Sequence edits to a minibinder against a Bacteroidota acetyltransferase

The binder covers two helices on the surface of the target, an acetyltransferase from Bacteroidota, along with neighbouring loops and residues near both chain ends. Charged and polar side chains there surround a nonpolar patch. All structures and binding outcomes described here are computed, and none has been measured.

Target sequence: MDLQFLTATSESDFNAGRQLFRAYAASLPFDLSFQGFEEELASIEVQYGAPEGALVLGFDRLVPVACAGIRRWNETTAELKRMYIDPACRGQKLSVRLMAIALEKALQLGYEKMVLDSVGSMKAAIHLYESFGFEKIAPYRFNPFEDAVYMEKRLKEE

Starting binder, 75 residues: QDEDKEVLTREEMEIILRVARRSRVTAHSLILALMEDDGDGADEEFRAESEEMDTDELMEYLENYLRENYRIREQ

Computed backbone of the complex, before any changes:
């Protein structure tokens, strides 16, 4: 499989991002309305566009199959959101590739740290984050789930 | 055989290596994560062999692993 990764820049790219964000939401056992998901979709170009954000997209030929969103949390911290791979394409080799690209994009944007929130039941995702050196931290944003998990990774060398 | 491998560009390989080199723990855990696709027992052998490896040895292992298990594309 030869996926082509790019960073979204065109309206067409961001529409592919909306498609993948909806697929991400549909894959979850819970509703994302507590995060303002529909507002996020409407403003995807603002939240995940240059200069403060990025949306990494993976295409199988012309078909969008993977994404990872990087958006500003504050001046030094980026947030990883909506990391998704179409089930037909899933594997750790592709997941490692996507995560590495996302981390590099956050570093290129000038961030010093990346944070994310998840839930403990998403064990495969948490395992991947731990494999890249993400560590559990105290809550940094609202997450209503009892098993909410918050993680961070430093992007710059110590 | 090679047609079934995931593609990895040279730039992407360099990014993975740069991320992994930051610590022995990250280098070790990334190799293990990649091996999860390789089938039964591969990770157990690696865990045993790697107990005595330092970061430089793990990085050499990781680079060789990437070159053997991905199809590397120059661009």
């Amino acid at each position: 499989m030869d996926l082509q990764f790019l960073t979204a820049t065109s309206e067409s790219d961001f529409n592919a991002g909306r498609q993948l964000f909806r697929a991400y939401a549909a894959s979850l056992p819970f509703d994302l309305s507590f995060q303002g998901f529909e507002e996020e979709l409407a403003s995807i170009e603002v939240q995940y566009g240059a200069p403060e954000g990025a949306l990494v997209l993976g295409f199988d030929r012309l078909v969008p199959v993977a994404c990872a969103g990087i958006r500003r949390w504050n001046e030094t911290t980026a947030e990883l959101k909506r990391m998704y791979i179409d089930p037909a394409c899933r594997g750790q080799k592709l997941s490692v590739r996507l995560m590495a690209i996302a981390l590099e994009k956050a570093l290129q944007l000038g961030y010093e740290k990346m944070v994310l929130d998840s839930v403990g039941s998403m064990k495969a995702a948490i395992h991947l984050y731990e494999s890249f050196g993400f560590e559990k931290i105290a809550p940094y944003r609202f997450n209503p789930f009892e098993d909410a998990v918050y993680m961070e990774k430093r992007l710059k060398e110590e | 055989q090679d047609e079934d491998k995931e593609v990895l560009t040279r730039e992407e390989m360099e990014i993975i290596l740069r991320v992994a080199r930051r610590s022995r723990v990250t280098a070790h855990s990334l190799i293990l994560a990649l091996m999860e696709d390789d089938g039964d027992g591969a990770d157990e052998e690696f865990r045993a062999e790697s107990e005595e490896m330092d970061t430089d040895e793990l990085m050499e292992y990781l680079e060789n692993y990437l070159r053997e298990n991905y199809r590397i594309r120059e661009q």

Edits always refer to the binder. Each trial is built on, and compared with, the reference, which is the best design up to that point.

Trial 1. With D4->E + L30->I + E36->D, the predicted association seems to deteriorate, and the edits are dropped. In binder helix 2, I30 keeps target F132 but loses V96. The shorter D36 gives up hydrogen bonds to target Q92 and H127, plausibly for lack of reach. Loop position 4 has no steady contact in either form.

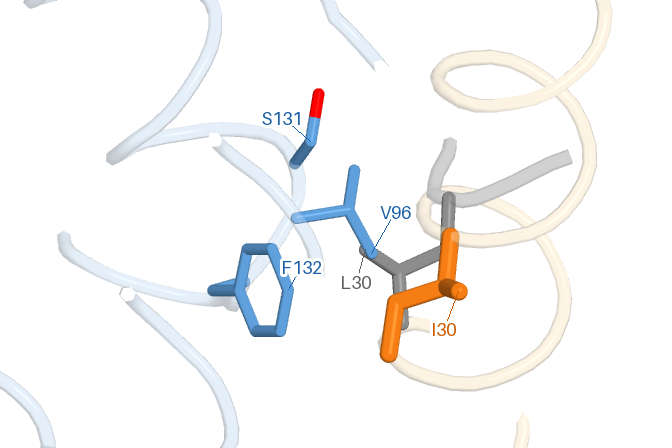
L30->I near target V96, S131 and F132, with the old side chain gray, the new one orange and target residues blue. In every panel, a dashed line is a polar contact in that particular model; the description keeps to bonds found in a majority of the models.

Trial 2. Assuming the binder acquires L34->K, the complex is expected to be less stable, so the reference stands. L34, in helix 2, lies against target K93 and V96 and hydrogen bonds to K93 through its backbone. Lysine only grazes them, and its positive charge probably sits poorly beside K93.

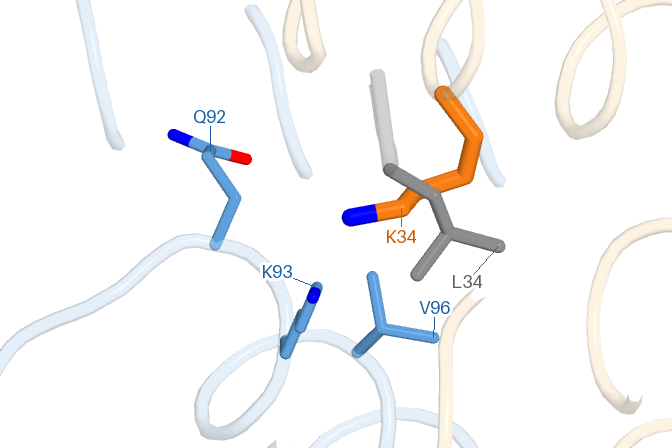
L34->K with target Q92, K93 and V96.

Trial 3. Next to the reference, the V7->I + I16->M + L30->A variant is predicted to bind far worse and is discarded. Originally, the binder's V7 pairs its backbone with target M1, I16 in helix 1 touches V96, and L30 covers V96 and F132. The variant has no reliable modelled placement, so its contacts cannot explain the loss.

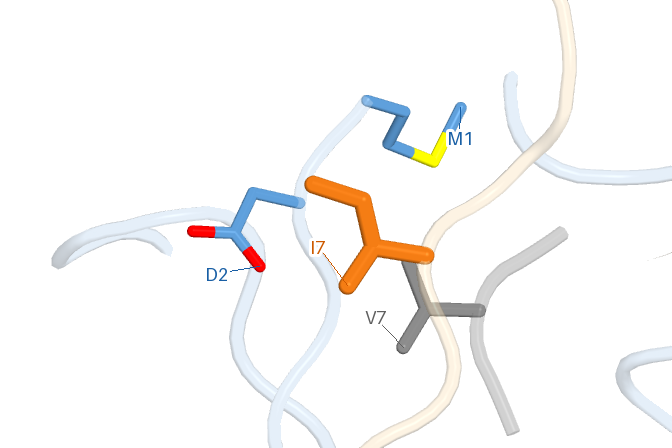
V7->I with target M1 and D2.

Trial 4. With T26->V + L30->I + L34->F, the predicted association seems to improve, and this variant becomes the reference. All three lie in helix 2. V26 meets target F132 without threonine's hydroxyl, which may suit the aromatic ring. I30 retains target V96 and F132, while F34 moves from K93 and V96 to K93 and R97, whose long aliphatic stems can support a ring. No single edit can be credited, and I30 also occurs in the unfavorable trial 1.

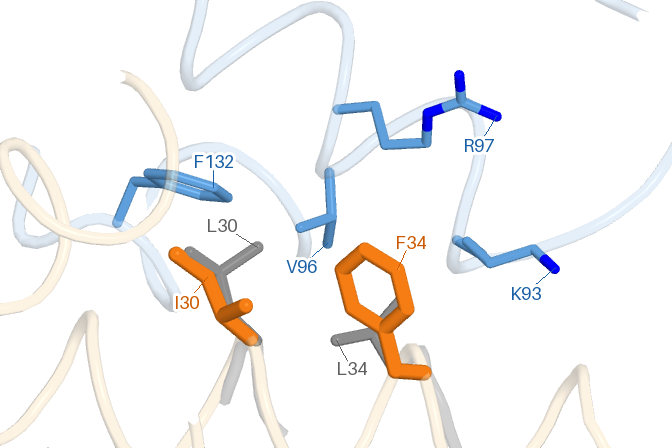
L34->F and L30->I with target K93, V96, R97 and F132, the old binder overlaid on the new pose.

Trial 5. Assuming the binder acquires I30->M + F34->H + D37->F, the modelled complex will be much less stable, and the edits are rejected. M30 loses target V96, and H34 contacts K93 and V96 instead of K93 and R97. F37, also in helix 2, still touches target Q92 and K93 but cannot accept hydrogen bonds from their backbone as aspartate does. That loss may contribute.

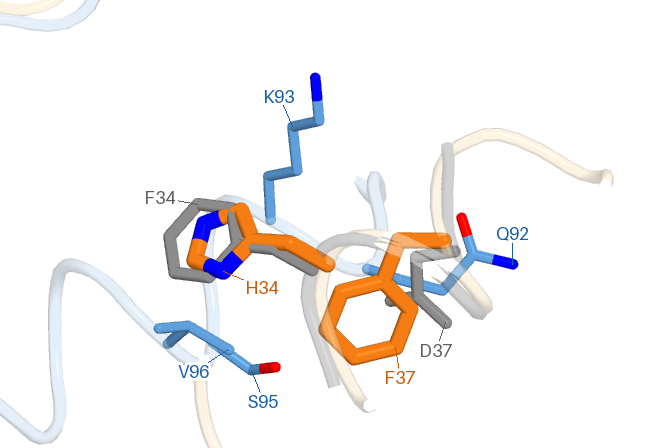
D37->F and F34->H with target Q92, K93, S95 and V96, the old binder overlaid on the new pose.

Trial 6. The S23->D + A33->L + R73->I variant is predicted to bind better than the reference and replaces it. In helix 2, A33 reaches only target Q92 and V96, whereas leucine extends to H127, S131 and F132 as well. Loop position 23 and strand position 73 lose hydrogen bonds to target E158 and Q4, respectively. Fuller packing by L33 is the likeliest explanation, although it is not tested alone.

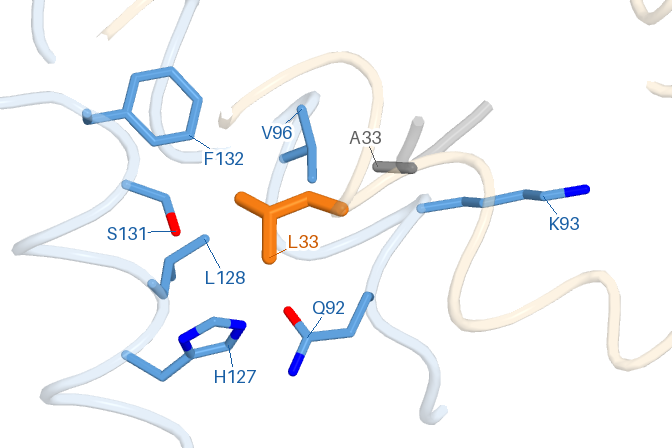
A33->L among target Q92, K93, V96, H127, L128, S131 and F132.

Trial 7. With L8->I + D37->S + Y70->V, the predicted association seems to hold, and the reference is kept. I8, in the binder's first strand, rests on target R97 as leucine does, and loop position 70 loses only faint contacts. S37 still touches target K93 but lacks aspartate's hydrogen bonds. These bonds thus appear dispensable here, perhaps offset by new salt bridges from binder E6 and R22 to target R97 and E104.

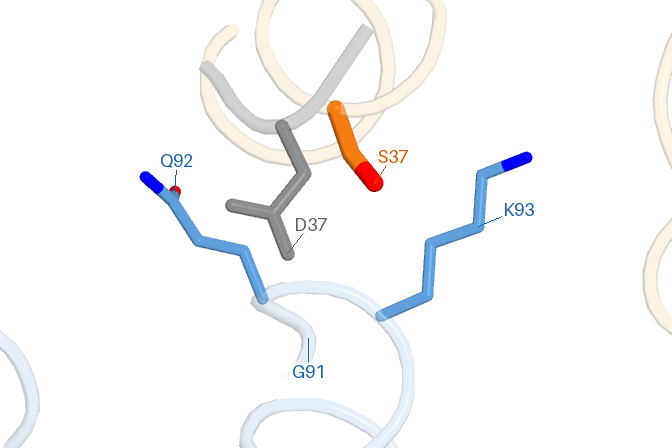
D37->S with target G91, Q92 and K93.

Trial 8. Assuming the binder acquires L8->I + R22->L + Y70->R, the complex is expected to be far less stable, so none is retained. I8 again touches target R97 and is tolerated in trial 7, which points toward the other edits. In helix 1, L22 loses arginine's hydrogen bond to the backbone of target R154, while R70 brings a potentially repulsive charge near target K93.

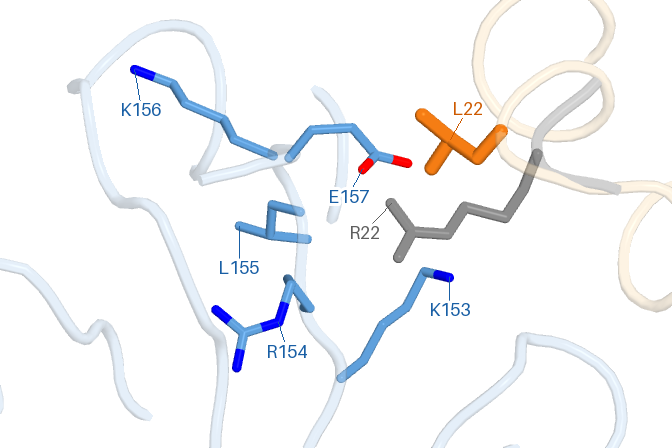
R22->L with target residues K153 to E157.

Trial 9. Next to the reference, the F34->I + E36->H + D37->E variant is predicted to bind worse and is set aside. I34 keeps target K93 but loses V96, and H36 forfeits the hydrogen bond to H127. The longer E37 bonds to the backbone of target Q92 but no longer to that of K93. Several small losses along helix 2 may add up.

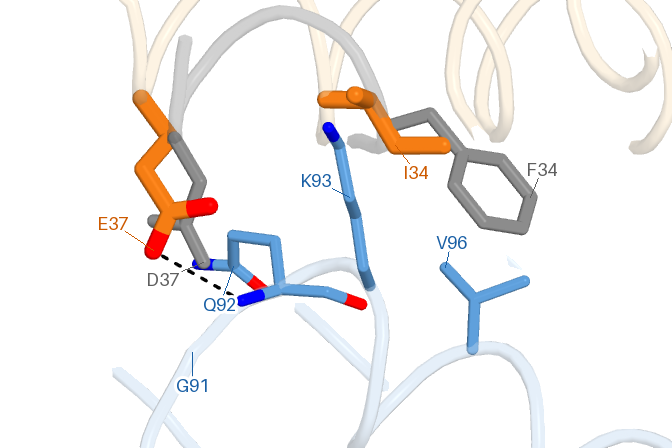
D37->E and F34->I with target G91, Q92, K93 and V96.

Trial 10. With I15->Y + S29->E + L33->A, the predicted association seems to deteriorate sharply, and the reference stays. A33 surrenders target H127, S131 and F132, consistent with the proposed role of leucine. E29 touches target S131 as serine does. Y15, in helix 1, leaves target A100 for I101, K105 and Q108, hydrogen bonding to the last, but these additions do not rescue the variant.

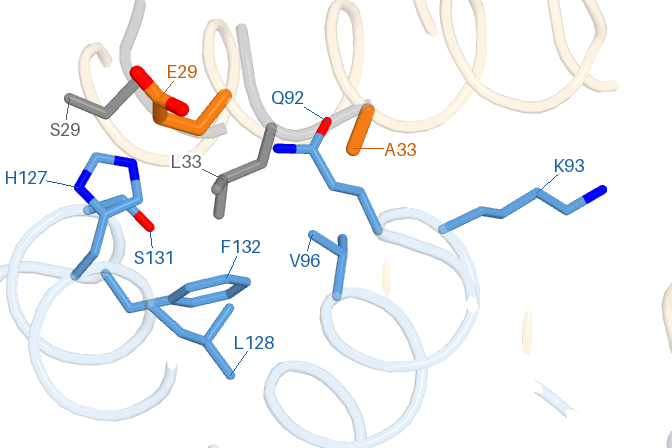
L33->A and S29->E with target Q92, K93, V96, H127, L128, S131 and F132.

Trial 11. Assuming the binder acquires D37->T, the modelled complex will be less stable, so aspartate stays. Threonine has no steady contact, losing both packing and backbone hydrogen bonds at target Q92 and K93. Because serine is tolerated in trial 7, the missing bonds may not be the whole cause. Threonine's branched shape may also fit this helical site poorly.

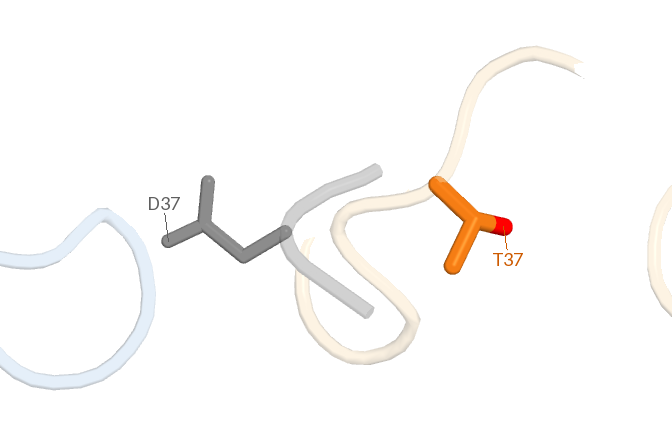
D37->T, with the old binder overlaid on the new pose and no target residue near enough to draw.

Trial 12. The E12->D variant is predicted to bind about as well as the reference and is not adopted. In helix 1, the shorter acid loses packing against target R97 and I101 but preserves the salt bridge to R97. Charge therefore seems to matter more than length here.

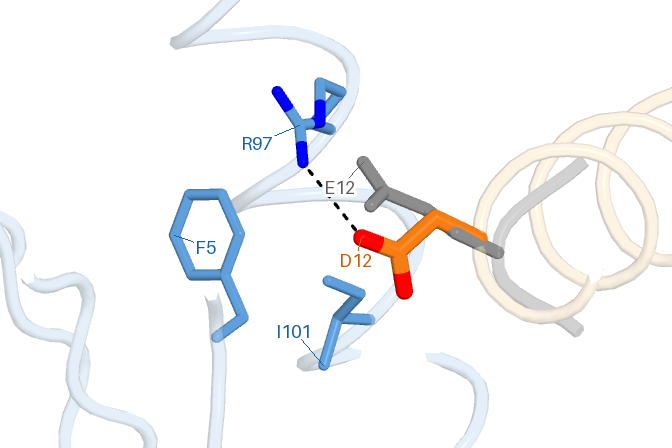
E12->D with target F5, R97 and I101.

Trial 13. With S29->G, the predicted association seems to improve, giving a new reference. Serine in helix 2 rests against target S131, which glycine scarcely touches, so direct contact does not explain the gain. Removing the side chain may let the helix settle differently: binder I30 regains target V96, E36 lies against H127, and R22 forms a salt bridge with E104.

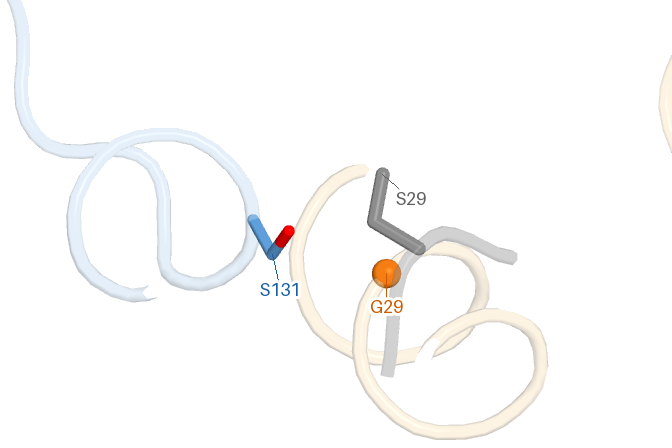
S29->G beside target S131.

Trial 14. Assuming the binder acquires K5->E + E12->M + F34->V, the complex is expected to be less stable, and the edits are dropped. M12 touches target F5, R97 and I101 but cannot form the salt bridge that both acids make. The smaller V34 keeps target V96 and loses K93. Either change could be responsible, whereas loop position 5 gives up only a marginal contact with target D2.

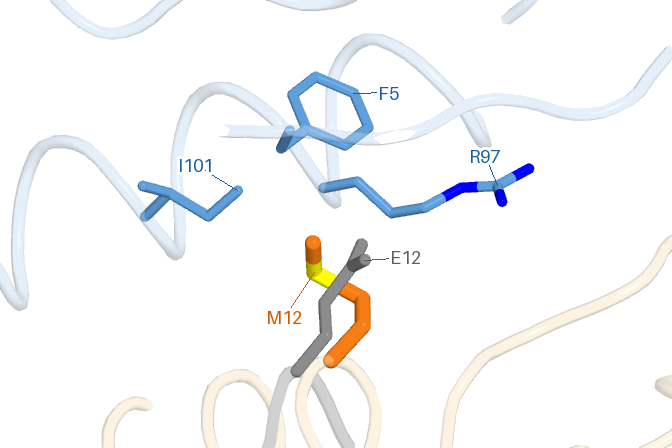
E12->M with target F5, R97 and I101.

Trial 15. The L8->M variant is predicted to bind about as well as the reference, which is retained. Methionine lies against target R97 just as leucine and isoleucine do, suggesting that this contact accepts nonpolar side chains of several shapes.

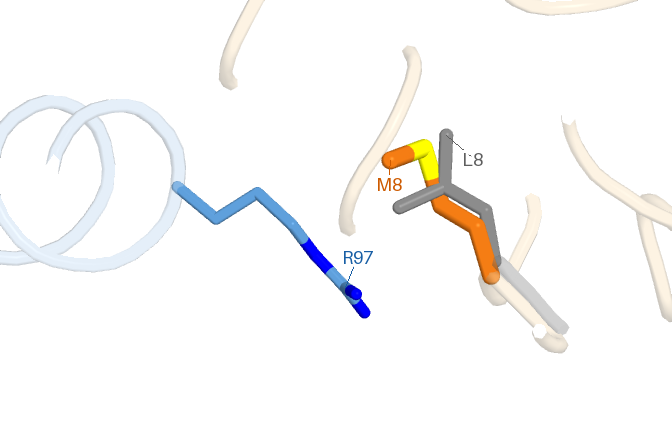
L8->M against target R97.

Trial 16. With V19->I + E36->P + D38->A, the predicted association seems to deteriorate, and the variant is discarded. I19, in helix 1, adds target L103 to its contacts with A100 and F132. However, P36 loses the hydrogen bond to target H127, and A38 loses the salt bridge to K93. These losses probably outweigh the added packing, and proline may also distort helix 2.

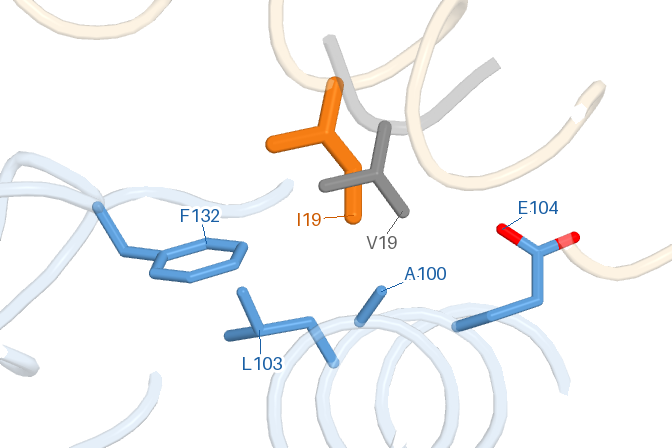
V19->I with target A100, L103, E104 and F132.

Trial 17. Assuming the binder acquires R18->T + D23->Q + F34->E, the modelled complex will be about as stable as before, so the reference is unchanged. T18, in helix 1, loses the salt bridge to target E104, and Q23 replaces a salt bridge to K153 with a hydrogen bond. E34 trades packing on target K93 and V96 for a salt bridge to K93. This may compensate, and it fits the charge repulsion inferred in trial 2.

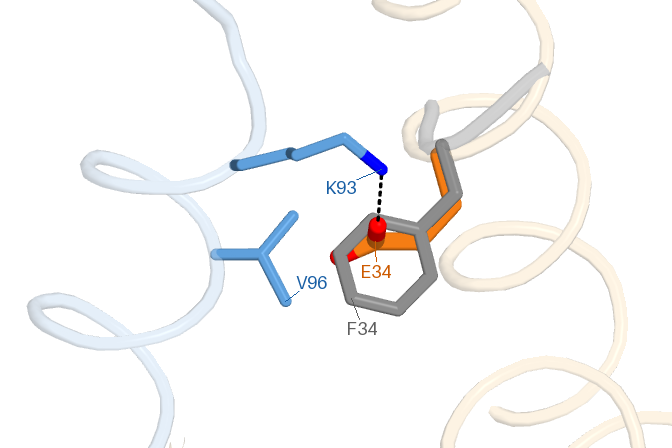
F34->E with target K93 and V96.

The best design comes from trial 13 and carries S23->D + T26->V + S29->G + L30->I + A33->L + L34->F + R73->I. It is predicted to bind far better than the starting binder, with a confidently modelled interface.

Final binder: QDEDKEVLTREEMEIILRVARRDRVVAHGIILLFMEDDGDGADEEFRAESEEMDTDELMEYLENYLRENYRIIEQ

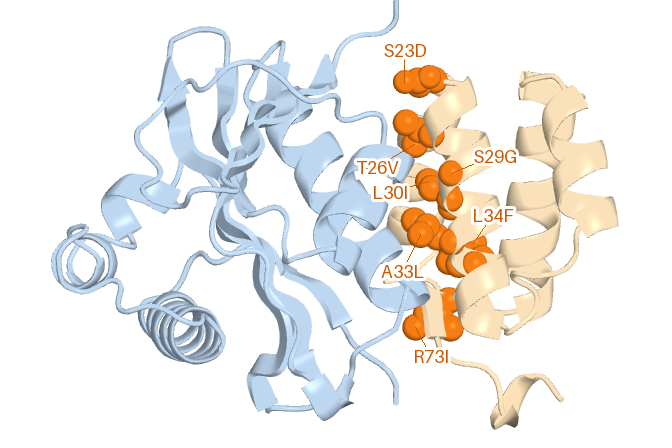
The whole final complex, with the target pale blue, the binder pale orange and side chains that differ from the start as orange spheres.

For this target, the predictions favor nonpolar cover of V96, A100 and F132, supplied by binder I15, V19, V26, I30 and L33, with glycine at 29 facing target S131. Binder position 34 accepts phenylalanine against target K93 or, alongside other edits, glutamate paired with it. Target R97 suits a nonpolar residue at binder position 8 and an acid of either length at 12.

Around this patch, the favored design places binder R22 near target E104, E36 against H127, D37 at the backbone of Q92, and D38 beside K93. The clearest things to avoid are lysine at 34 and threonine at 37, each predicted to weaken binding on its own. Shrinking position 30 or 33 to alanine, removing the acid at 12, replacing R22 or E36, and adding positive charge at 70 also accompany weaker predicted binding, though only in combination with other edits.